# Antibody loop replacements against a putative Actinomycetes restriction endonuclease

Target, a putative restriction endonuclease from Actinomycetes (possibly one domain of it): MSAGPVAPAWMHEHVTAEQYDSWSEEQCAGIEIVDGMVVVSPSASKRRNRLARILANALDSAAGREWNADTDFDVRLQDVPLSNRRPDVVVHRADAIDVTPTRPEHVLLVVEAAAPFPVEVDLGAV

Starting antibody Fv: VH: EVKLVESGGGLGQPGGSLRLSCATSGFTFSIWNMNWARQPPGKALEWLGFIRNKNNGETTEYSASVKGRFTISRDNSQGILYLQMNTLRAEDSATYYCARESRRGLDYWGQGTSVTVSS VL: DVLMTQTPLSLPVSLGDQASISCRFSQSDLDSNISRYLEWYLQKSGQSPKLLIYKSSYRFSGVPDRFSGSGSGTDFTLKISRVEAEDLGVYYCFQKLQTPYTFGGGTKLEIK

Backbone model:
């Protein structure tokens, strides 16, 4: 993006937790927030999204009742300045059901796909 | 505490008008998209439309059932959402709800305000 | 407009039963993952709707883990593993995939 003397305001402003939480899913796609700043990641491919879904289902089946596995899940590292990650798969404690957003202390495991793929999806022991 | 309270309901005449208000508190109103929905007595919920937040130009979208007759607007300084209902019809009789929109769904709803349009 | 068909329209249960509610989209092929825009709501008698599930499978804050959402393509399901009295009411699916947004016709969960 190029602008003369002015770049879009959001590129230079710290994103707050309330602002982020007001965004649509489409607006959050392909971004993470690091110390209030938007970090753009490469667009997820159909293959990456399919692999994440398959892996999340497998992990959820294997995790028993103590843990849940989800995709496109916010992991909130801190509120001010906002740091918020969106790993491909998150395994988190099922008993933290009332905790929104999910915090690192409630997370057992995250899976990130390196780009370019493929991704190793076999967990061996669960 | 996030709170939404609808008001302005009552008895309307066919062809007439009513304006509903949704007073909000507990959040930064201007950055959120806001929705209206309704429910005729004994029937399913019906989405009516939304208005985008300030940074997205406060543009609106409507269901076919109300497009051209109803107008959604917002007062960001007072935190109030409006529904202007013109050319009322008997089928507009319903409980009207406002709701805040987030990526996680319509997460907060008002208690509703009743509109009756005599036939 | 995106049409969604909810089945069944009425679901009589005994307390403790498993319940399963279906929501099917009329259109099968859009550019985006439909599941990211599918939500479930419960409306108890005399109350406003309450959000239960967003993005087809994520429980909203405070929603008990006996509720689960699933589905793919155009077919989505809400399950309640053991129905409790507080679960009675009308369940709606809702799509935010494209405007106009639409609710399903509702499923009344009631004691048989």
């Amino acid at each position: 993006m190029s602008a003369g003397p002015v770049a879009p305001a959001w590129m230079h402003e710290h994103v707050t937790a309330e602002q982020y939480d007001s965004w649509s899913e489409e607006q959050c796609a392909g971004i993470e927030i690091v110390d209030g700043m938007v970090v753009v990641s490469p667009s997820a491919s159909k293959r990456r999204n399919r692999l994440a879904r398959i892996l999340a289902n497998a992990l959820d089946s294997a995790a028993g009742r103590e843990w849940n596995a989800d995709t496109d899940f916010d992991v909130r590292l801190q509120d001010v300045p906002l740091s918020n990650r969106r790993p491909d798969v998150v395994v988190h404690r099922a008993d933290a059901i009332d905790v929104t957003p999910t915090r690192p202390e409630h997370v057992l495991l995250v899976v990130e796909a390196a780009a370019p793929f493929p991704v190793e999806v076999d967990l061996g022991a669960v | 505490e996030v709170k939404l309270v609808e008001s302005g309901g009552g008895l309307g005449q066919p062809g007439g008008s009513l304006r509903l208000s949704c007073a909000t508190s507990g959040f930064t109103f201007s950055i959120w998209n806001m929705n209206w929905a309704r429910q005729p007595p004994g029937k399913a919920l019906e989405w009516l439309g939304f208005i985008r937040n300030k940074n997205n130009g406060e543009t609106t979208e409507y269901s076919a059932s109300v497009k051209g007759r109803f107008t959604i607007s917002r007062d960001n300084s007072q935190g109030i959402l409006y529904l202007q209902m013109n050319t009322l019809r008997a089928e507009d009789s319903a409980t009207y709800y406002c709701a805040r929109e987030s990526r996680r769904g319509l997460d907060y709803w008002g208690q509703g305000t009743s509109v009756t349009v005599s036939s | 407009d995106v049409l969604m068909t909810q089945t069944p329209l009425s679901l009589p249960v005994s307390l403790g039963d498993q319940a399963s509610i279906s929501c099917r989209f009329s259109q099968s092929d859009l550019d985006s993952n439909i599941s990211r825009y599918l939500e479930w709501y419960l409306q108890k008698s005399g109350q406003s709707p309450k959000l239960l599930i967003y993005k087809s499978s994520y429980r909203f804050s405070g929603v008990p883990d006996r509720f689960s959402g699933s589905g793919s393509g155009t077919d989505f399901t809400l399950k309640i593993s053991r129905v409790e009295a507080e679960d009675l009411g009308v369940y709606y699916c809702f799509q935010k995939l494209q405007t106009p947004y639409t609710f399903g016709g509702g499923t009344k969960l009631e004691i048989k």

The site was largely acidic. The heavy chain met the target's helical and loop residues from E18 to C28 and reached D74, while the light chain covered target E25, the D70 to F73 stretch and I97. Numbering is sequential along each chain rather than following an antibody scheme. All structures and binding effects here came from modeling, and none has been tested experimentally.

## The heavy-chain loops and their light-chain neighbors

A mutant combining heavy-chain I31->V/R103->K with light-chain Y58->S was predicted to bind worse than the starting design. It could not be placed reliably, so only the old contacts offered clues. Heavy-chain R103 had formed salt bridges with target D21 and D74 and hydrogen bonds to the backbone of Y20 and W23, a network that lysine may struggle to reproduce despite its matching charge. The other replacements shrank side chains that had rested against the target, so any of the three could have contributed.

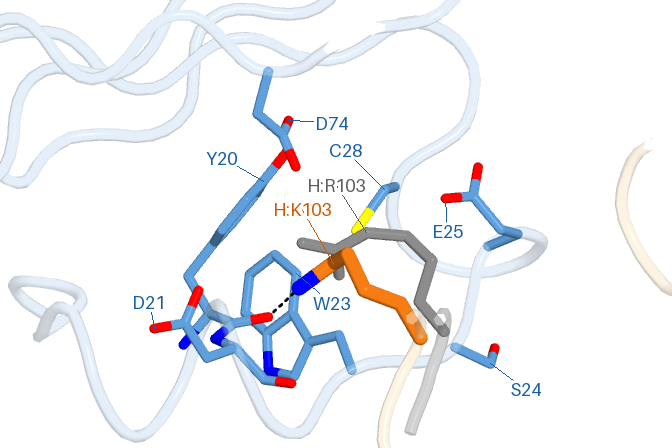
Heavy-chain R103->K near target Y20, D21, W23 and D74, with the old side chain gray, the new one orange and target residues blue. Each close-up shows one of several predicted models, with close polar atoms joined by dashes; a bond that most other predictions lack is treated as absent in the text.

Heavy-chain I31->K with light-chain Y37->P/Y58->S was also predicted to bind worse, again without a trustworthy pose. Heavy-chain I31 had lain against target E18, Q19 and S22, and light-chain Y58 against D70 and F73. Light-chain Y37 had only grazed the target, but proline could have distorted its loop.

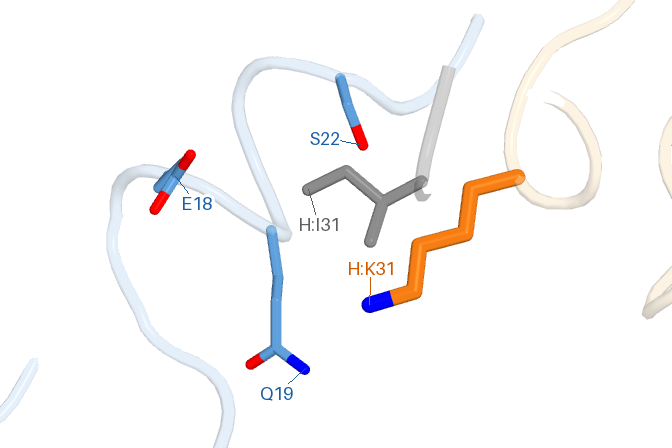
Heavy-chain I31->K beside target E18, Q19 and S22.

Predicted binding was worse for heavy-chain W32->K alone. The tryptophan had hydrogen-bonded to target E18 and packed against E18, D21 and S22. Lysine might seem suited to those acids, but the mutant had no dependable pose, suggesting that the broad ring supplied packing or loop support that charge could not replace.

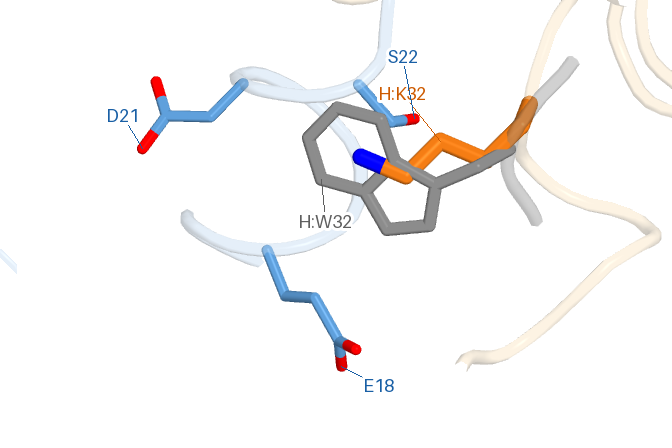
Heavy-chain W32->K with target E18, D21 and S22.

Heavy-chain N56->Q was predicted to bind better and became the best design so far. Asparagine had just brushed target Q27, whereas glutamine, one carbon longer, packed against it and hydrogen-bonded to S24 and E26. The pose shifted too. Heavy-chain R52 gained a salt bridge with target E26, heavy-chain N53 a hydrogen bond to Q27, and heavy-chain N55 contact with W10, while heavy-chain T28 and W32 lost contacts with target E18. The gain probably reflected this wider engagement of CDR-H2.

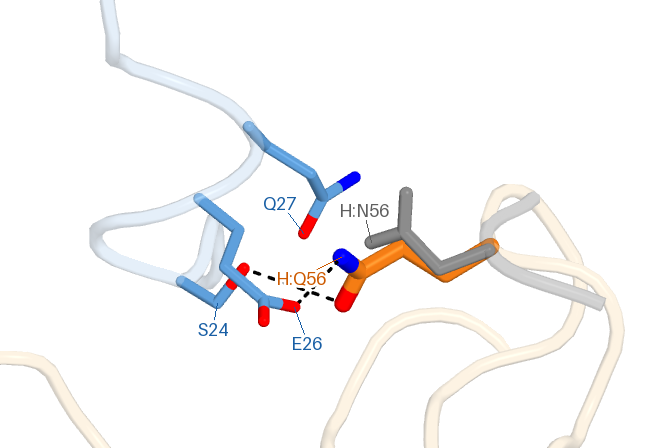
Heavy-chain N56->Q near target S24, E26 and Q27, with the old binder laid onto the new pose.

Adding heavy-chain N53->R and light-chain S32->D/R59->T gave a mutant predicted to bind worse. Its placement was uncertain. Heavy-chain N53 had held the new hydrogen bond to target Q27, and light-chain R59 a salt bridge with D98, so losing either could have mattered. Light-chain S32 had scarcely reached target R53.

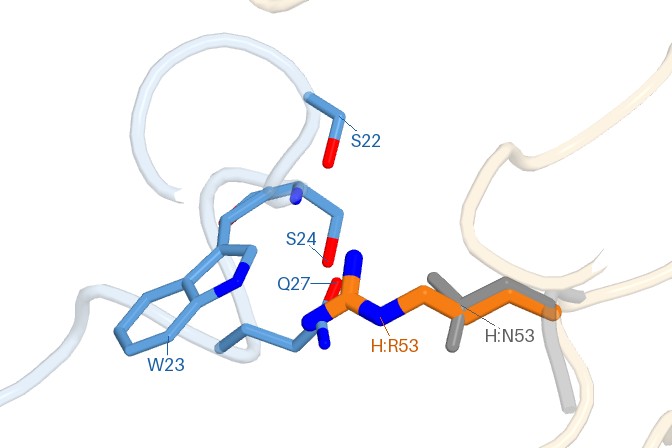
Heavy-chain N53->R near target S22, W23, S24 and Q27, with the mutant laid onto the earlier design's pose.

With heavy-chain I31->T, the antibody was predicted to bind better, and this replacement was carried forward. Isoleucine had simply packed against target Q19 and S22. Threonine hydrogen-bonded to S22 through both side chain and backbone, and heavy-chain R103 regained its salt bridge with target D21. A small, branched side chain with a hydroxyl seemed to suit this polar spot.

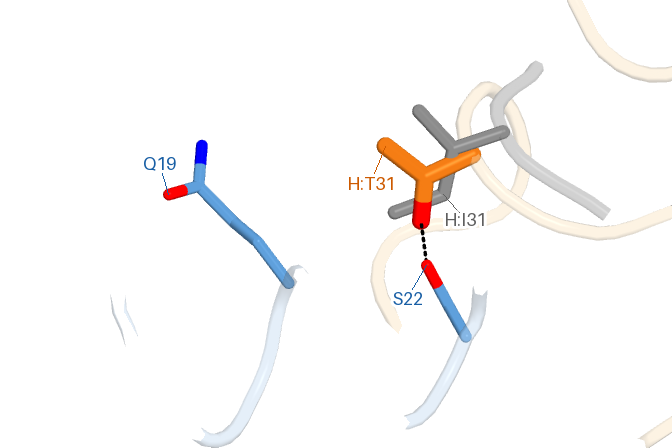
Heavy-chain I31->T beside target Q19 and S22.

## CDR-H3 and the contacts on either side

Heavy-chain R103->H/R104->H plus light-chain D31->E was predicted to bind far worse than the best design so far. No convincing pose emerged. Histidine is shorter than arginine and mostly neutral, so it probably could not maintain heavy-chain R103's salt bridges with target D21 and D74. However, heavy-chain R104's packing on target T100 and light-chain D31's backbone hydrogen bond to R53 were also at stake.

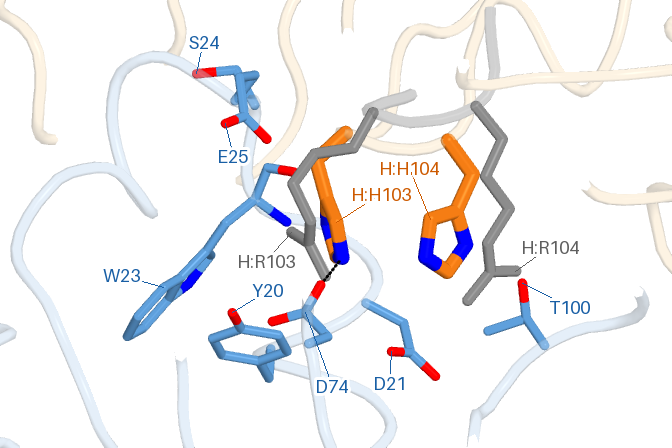
Heavy-chain R103->H/R104->H among target Y20, D21, W23, D74 and T100.

The mutant carrying heavy-chain T31->I/N55->E and light-chain Y58->R was likewise predicted to bind far worse. Light-chain Y58 had hydrogen-bonded to target D70 and H92 while packing against F73, H92 and I97. Arginine made a salt bridge with D70 but retained only the F73 packing. In the heavy chain, I31 lacked the side-chain bond to target S22, E55 hardly reached W10, and R52 and N53 lost their links to E26 and Q27. Renewed bonds to target E18 apparently did not compensate.

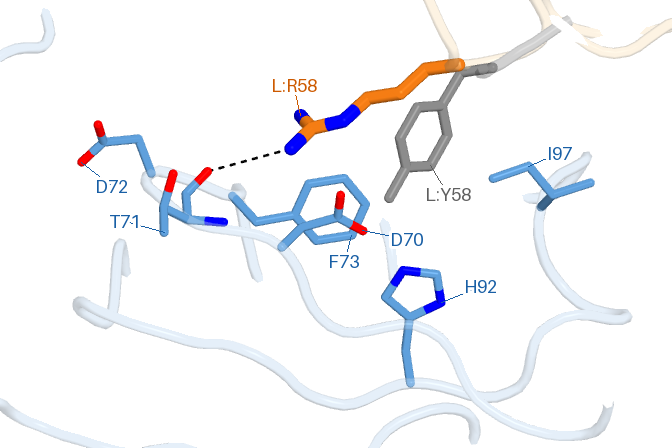
Light-chain Y58->R near target D70, F73, H92 and I97.

Far worse binding was predicted for heavy-chain T31->Q/N55->R with light-chain R36->N, whose position on the target remained unresolved. Light-chain R36 had paired with target E25 and hydrogen-bonded to the backbone of T71 and D72, a span that short, neutral asparagine was unlikely to cover. The heavy-chain replacements also altered the residues touching target S22 and W10, leaving the cause unclear.

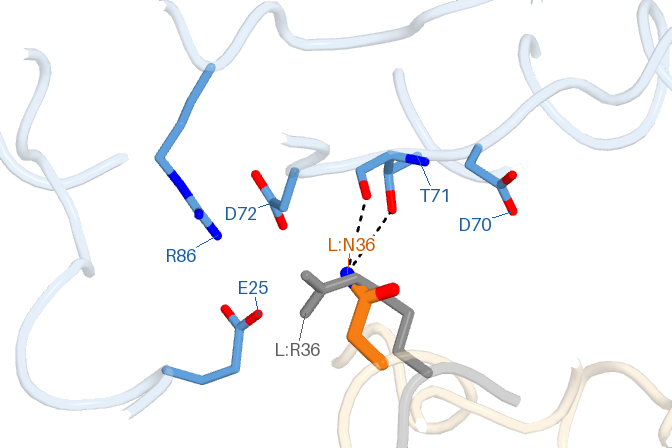
Light-chain R36->N near target E25, T71, D72 and R86.

Heavy-chain R103->L together with light-chain N33->Y/R59->P was predicted to bind far worse as well. It gave no reliable pose, but leucine could offer none of heavy-chain R103's polar side-chain bonds. Light-chain position 33 gained bulk beside target R53, and proline removed the charge that had paired with target D98. None of these effects was isolated.

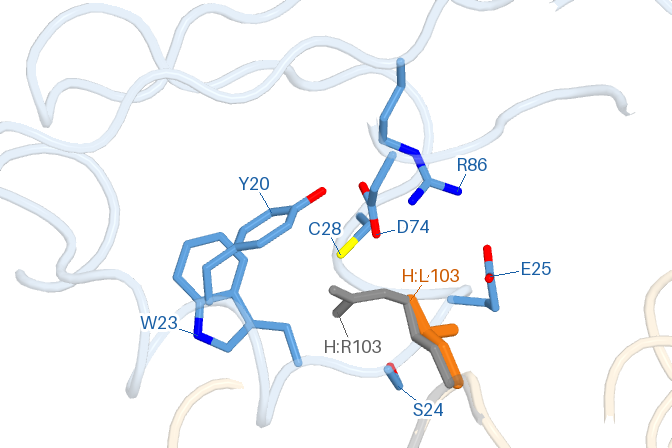
Heavy-chain R103->L near target Y20, W23, E25 and D74, with the mutant laid onto the earlier design's pose.

## The light-chain loops and the target's strands

Light-chain L30->D was predicted to bind about as well as the best design so far and was not kept. Leucine had made no consistent contact. Aspartate formed backbone hydrogen bonds with target R50 and R53 but no salt bridge, which may explain why its charge brought no clear benefit.

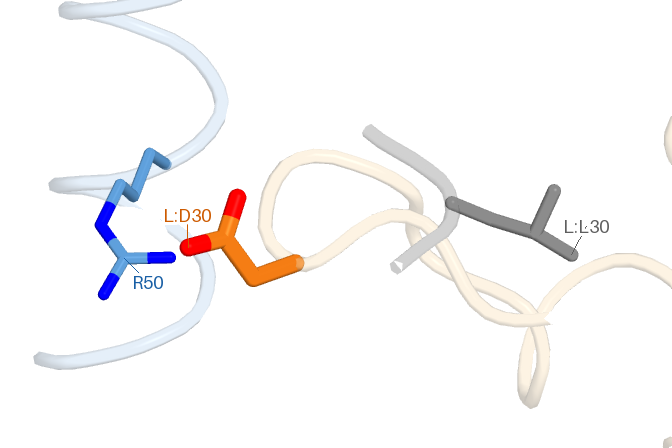
Light-chain L30->D beside target R50, with the old binder laid onto the new pose.

Light-chain Y58->N on its own was predicted to bind far worse. Asparagine only skimmed target D70 and F73, giving up the tyrosine's hydrogen bonds and broad packing. The pose shifted, and despite some new contacts elsewhere, light-chain R36 lost its bonds to the target's T71 and D72 backbone and light-chain R59 its packing on D98. The ring probably helped seat the neighboring residues.

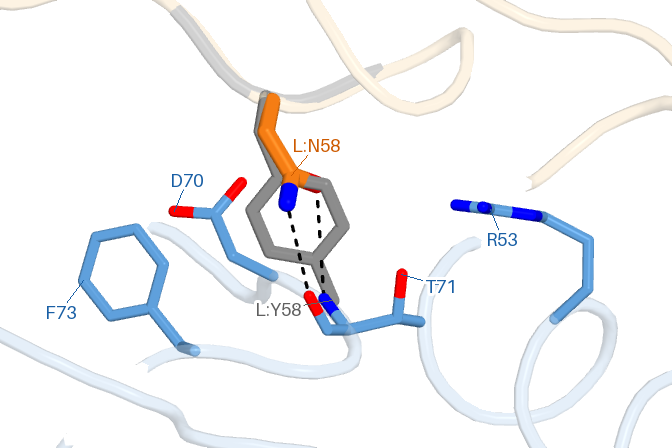
Light-chain Y58->N near target R53, D70, T71 and F73, with the old binder laid onto the new pose.

The subtler light-chain Y58->F was predicted to bind worse. Phenylalanine still packed against target F73 and H92, but lost the I97 contact and the hydrogen bonds to D70 and H92. Its smaller penalty compared with asparagine suggested that both the ring and the hydroxyl contributed.

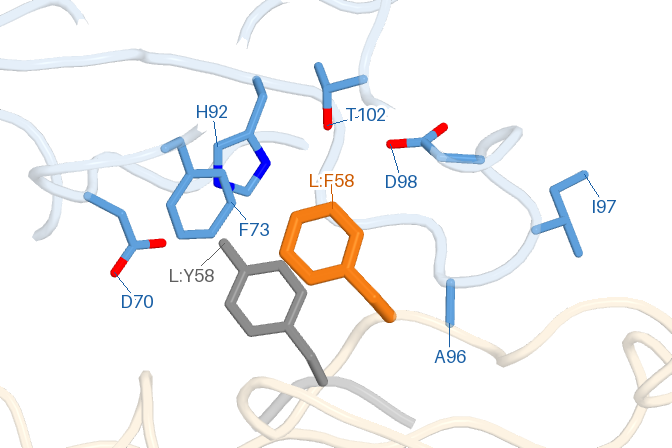
Light-chain Y58->F among target D70, F73, H92 and I97.

Light-chain N33->D/S35->K/S57->R was predicted to bind far better, making it the best design so far. Both serines had made little or no contact. Light-chain K35 now formed a salt bridge with target D60 and a hydrogen bond to N57. Light-chain R57 paired with target D60 and D70 and hydrogen-bonded to N68 and the A69 backbone. Light-chain D33 stayed against target R53 and added a bond to T71, while light-chain Y58 gained one to N68. Long, basic side chains reaching the acidic patch offered a plausible explanation, though no replacement was tested separately.

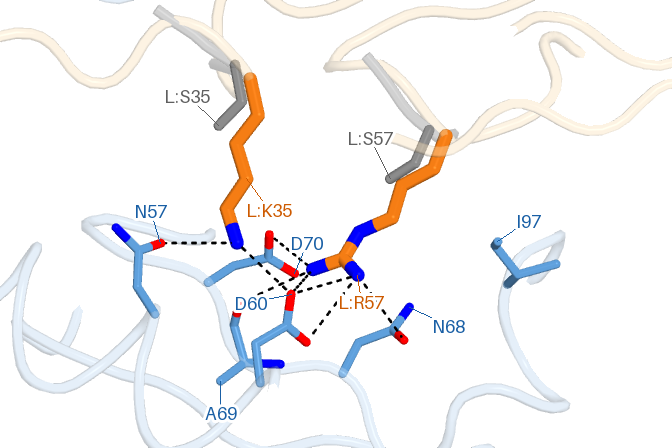
Light-chain S35->K/S57->R near target N57, D60, N68, A69 and D70.

## The contacts around target S22 to Q27

For heavy-chain N53->Y, the prediction was far worse binding. Tyrosine kept a hydrogen bond to target Q27 and even added packing there, while heavy-chain T31 lost a bond to target S22. The larger ring may have disturbed the adjacent loop, but the contacts did not account for so large a drop.

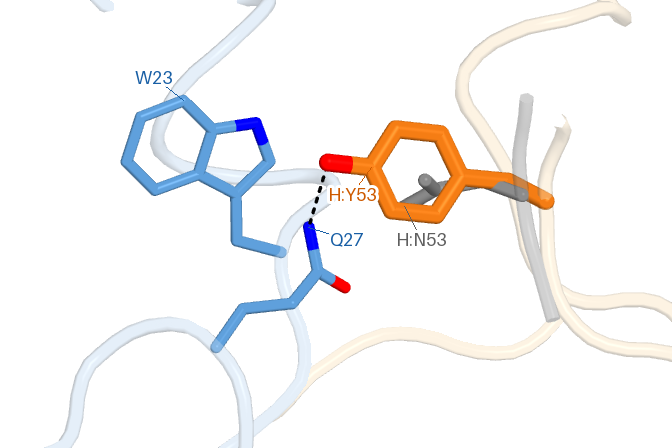
Heavy-chain N53->Y beside target W23 and Q27.

Light-chain K55->L left predicted binding essentially unchanged and was not adopted. The salt bridge with target E25 gave way to packing against F73, and light-chain K35 gained a bond to the target's A69 backbone. These changes may have balanced out, particularly since light-chain R36 offered E25 another partner.

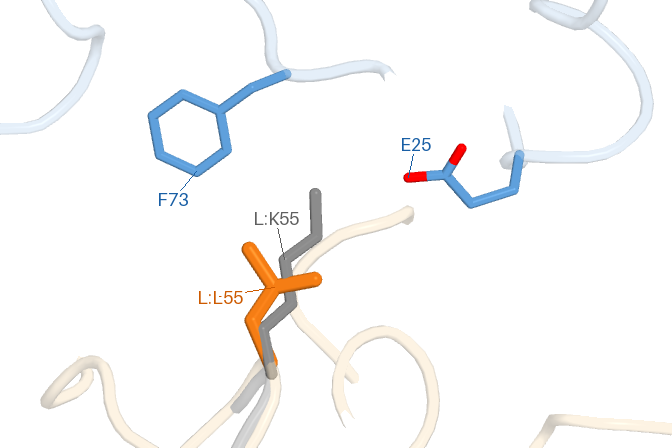
Light-chain K55->L with target E25 and F73.

Heavy-chain T31->S with light-chain S32->R/R36->N was predicted to bind worse. Heavy-chain S31 kept only the backbone bond to target S22, and light-chain R32, like the serine before it, made only glancing contact with target R53. Light-chain N36 hydrogen-bonded to target T71 but lost the E25 salt bridge and the D72 backbone bond. These losses presumably outweighed the new backbone bonds elsewhere in the light chain.

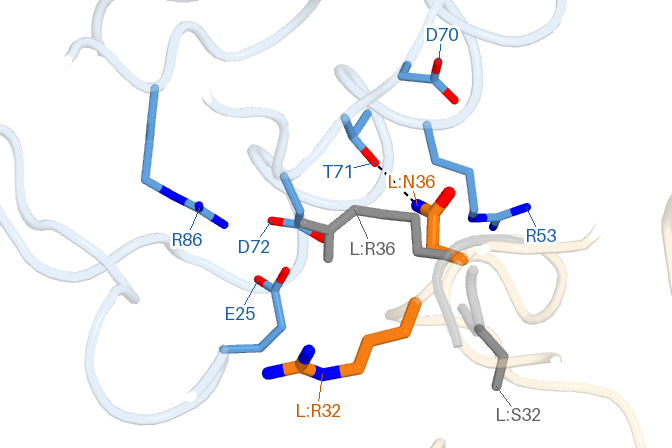
Light-chain S32->R/R36->N near target E25, R53, T71 and D72.

## The interface as a whole

The best design overall carried heavy-chain I31->T/N56->Q and light-chain N33->D/S35->K/S57->R. It was predicted to bind far better than the start, with a confidently modeled interface.

Its sequence was: VH: EVKLVESGGGLGQPGGSLRLSCATSGFTFSTWNMNWARQPPGKALEWLGFIRNKNQGETTEYSASVKGRFTISRDNSQGILYLQMNTLRAEDSATYYCARESRRGLDYWGQGTSVTVSS VL: DVLMTQTPLSLPVSLGDQASISCRFSQSDLDSDIKRYLEWYLQKSGQSPKLLIYKSRYRFSGVPDRFSGSGSGTDFTLKISRVEAEDLGVYYCFQKLQTPYTFGGGTKLEIK

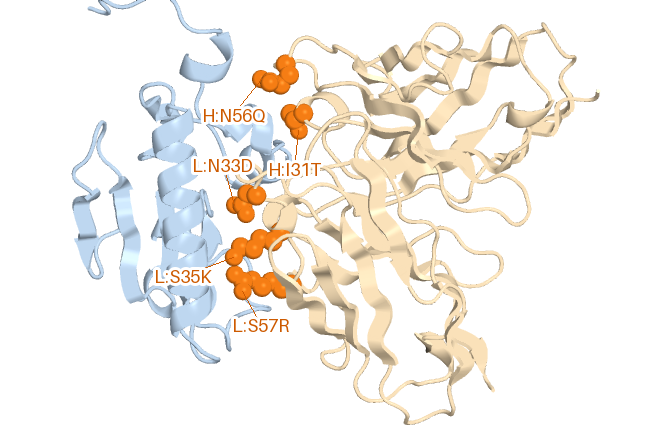
The final complex, with the target pale blue, the binder pale orange and the side chains that differ from the start as orange spheres.

The predictions favored long, basic side chains that met the target's acids and made hydrogen bonds as well: heavy-chain R103 at D21 and D74, light-chain R36 at E25, and light-chain K35 and R57 around D60 and D70. Light-chain D31 and D33 lay by the basic target R53. The evidence for all of these came from contacts and combined replacements.

Single replacements gave firmer support to tyrosine at light-chain 58, between target D70, F73 and H92, and in the heavy chain to threonine at 31 and tryptophan at 32 beside target S22, with asparagine at 53 and glutamine at 56 beside Q27. Light-chain 30 and 55 tolerated the changes tried. Overall, the predictions argued against trading interface aromatics for charge, stripping the ring or hydroxyl from light-chain Y58, enlarging heavy-chain N53, or shortening arginines that reached several target residues at once.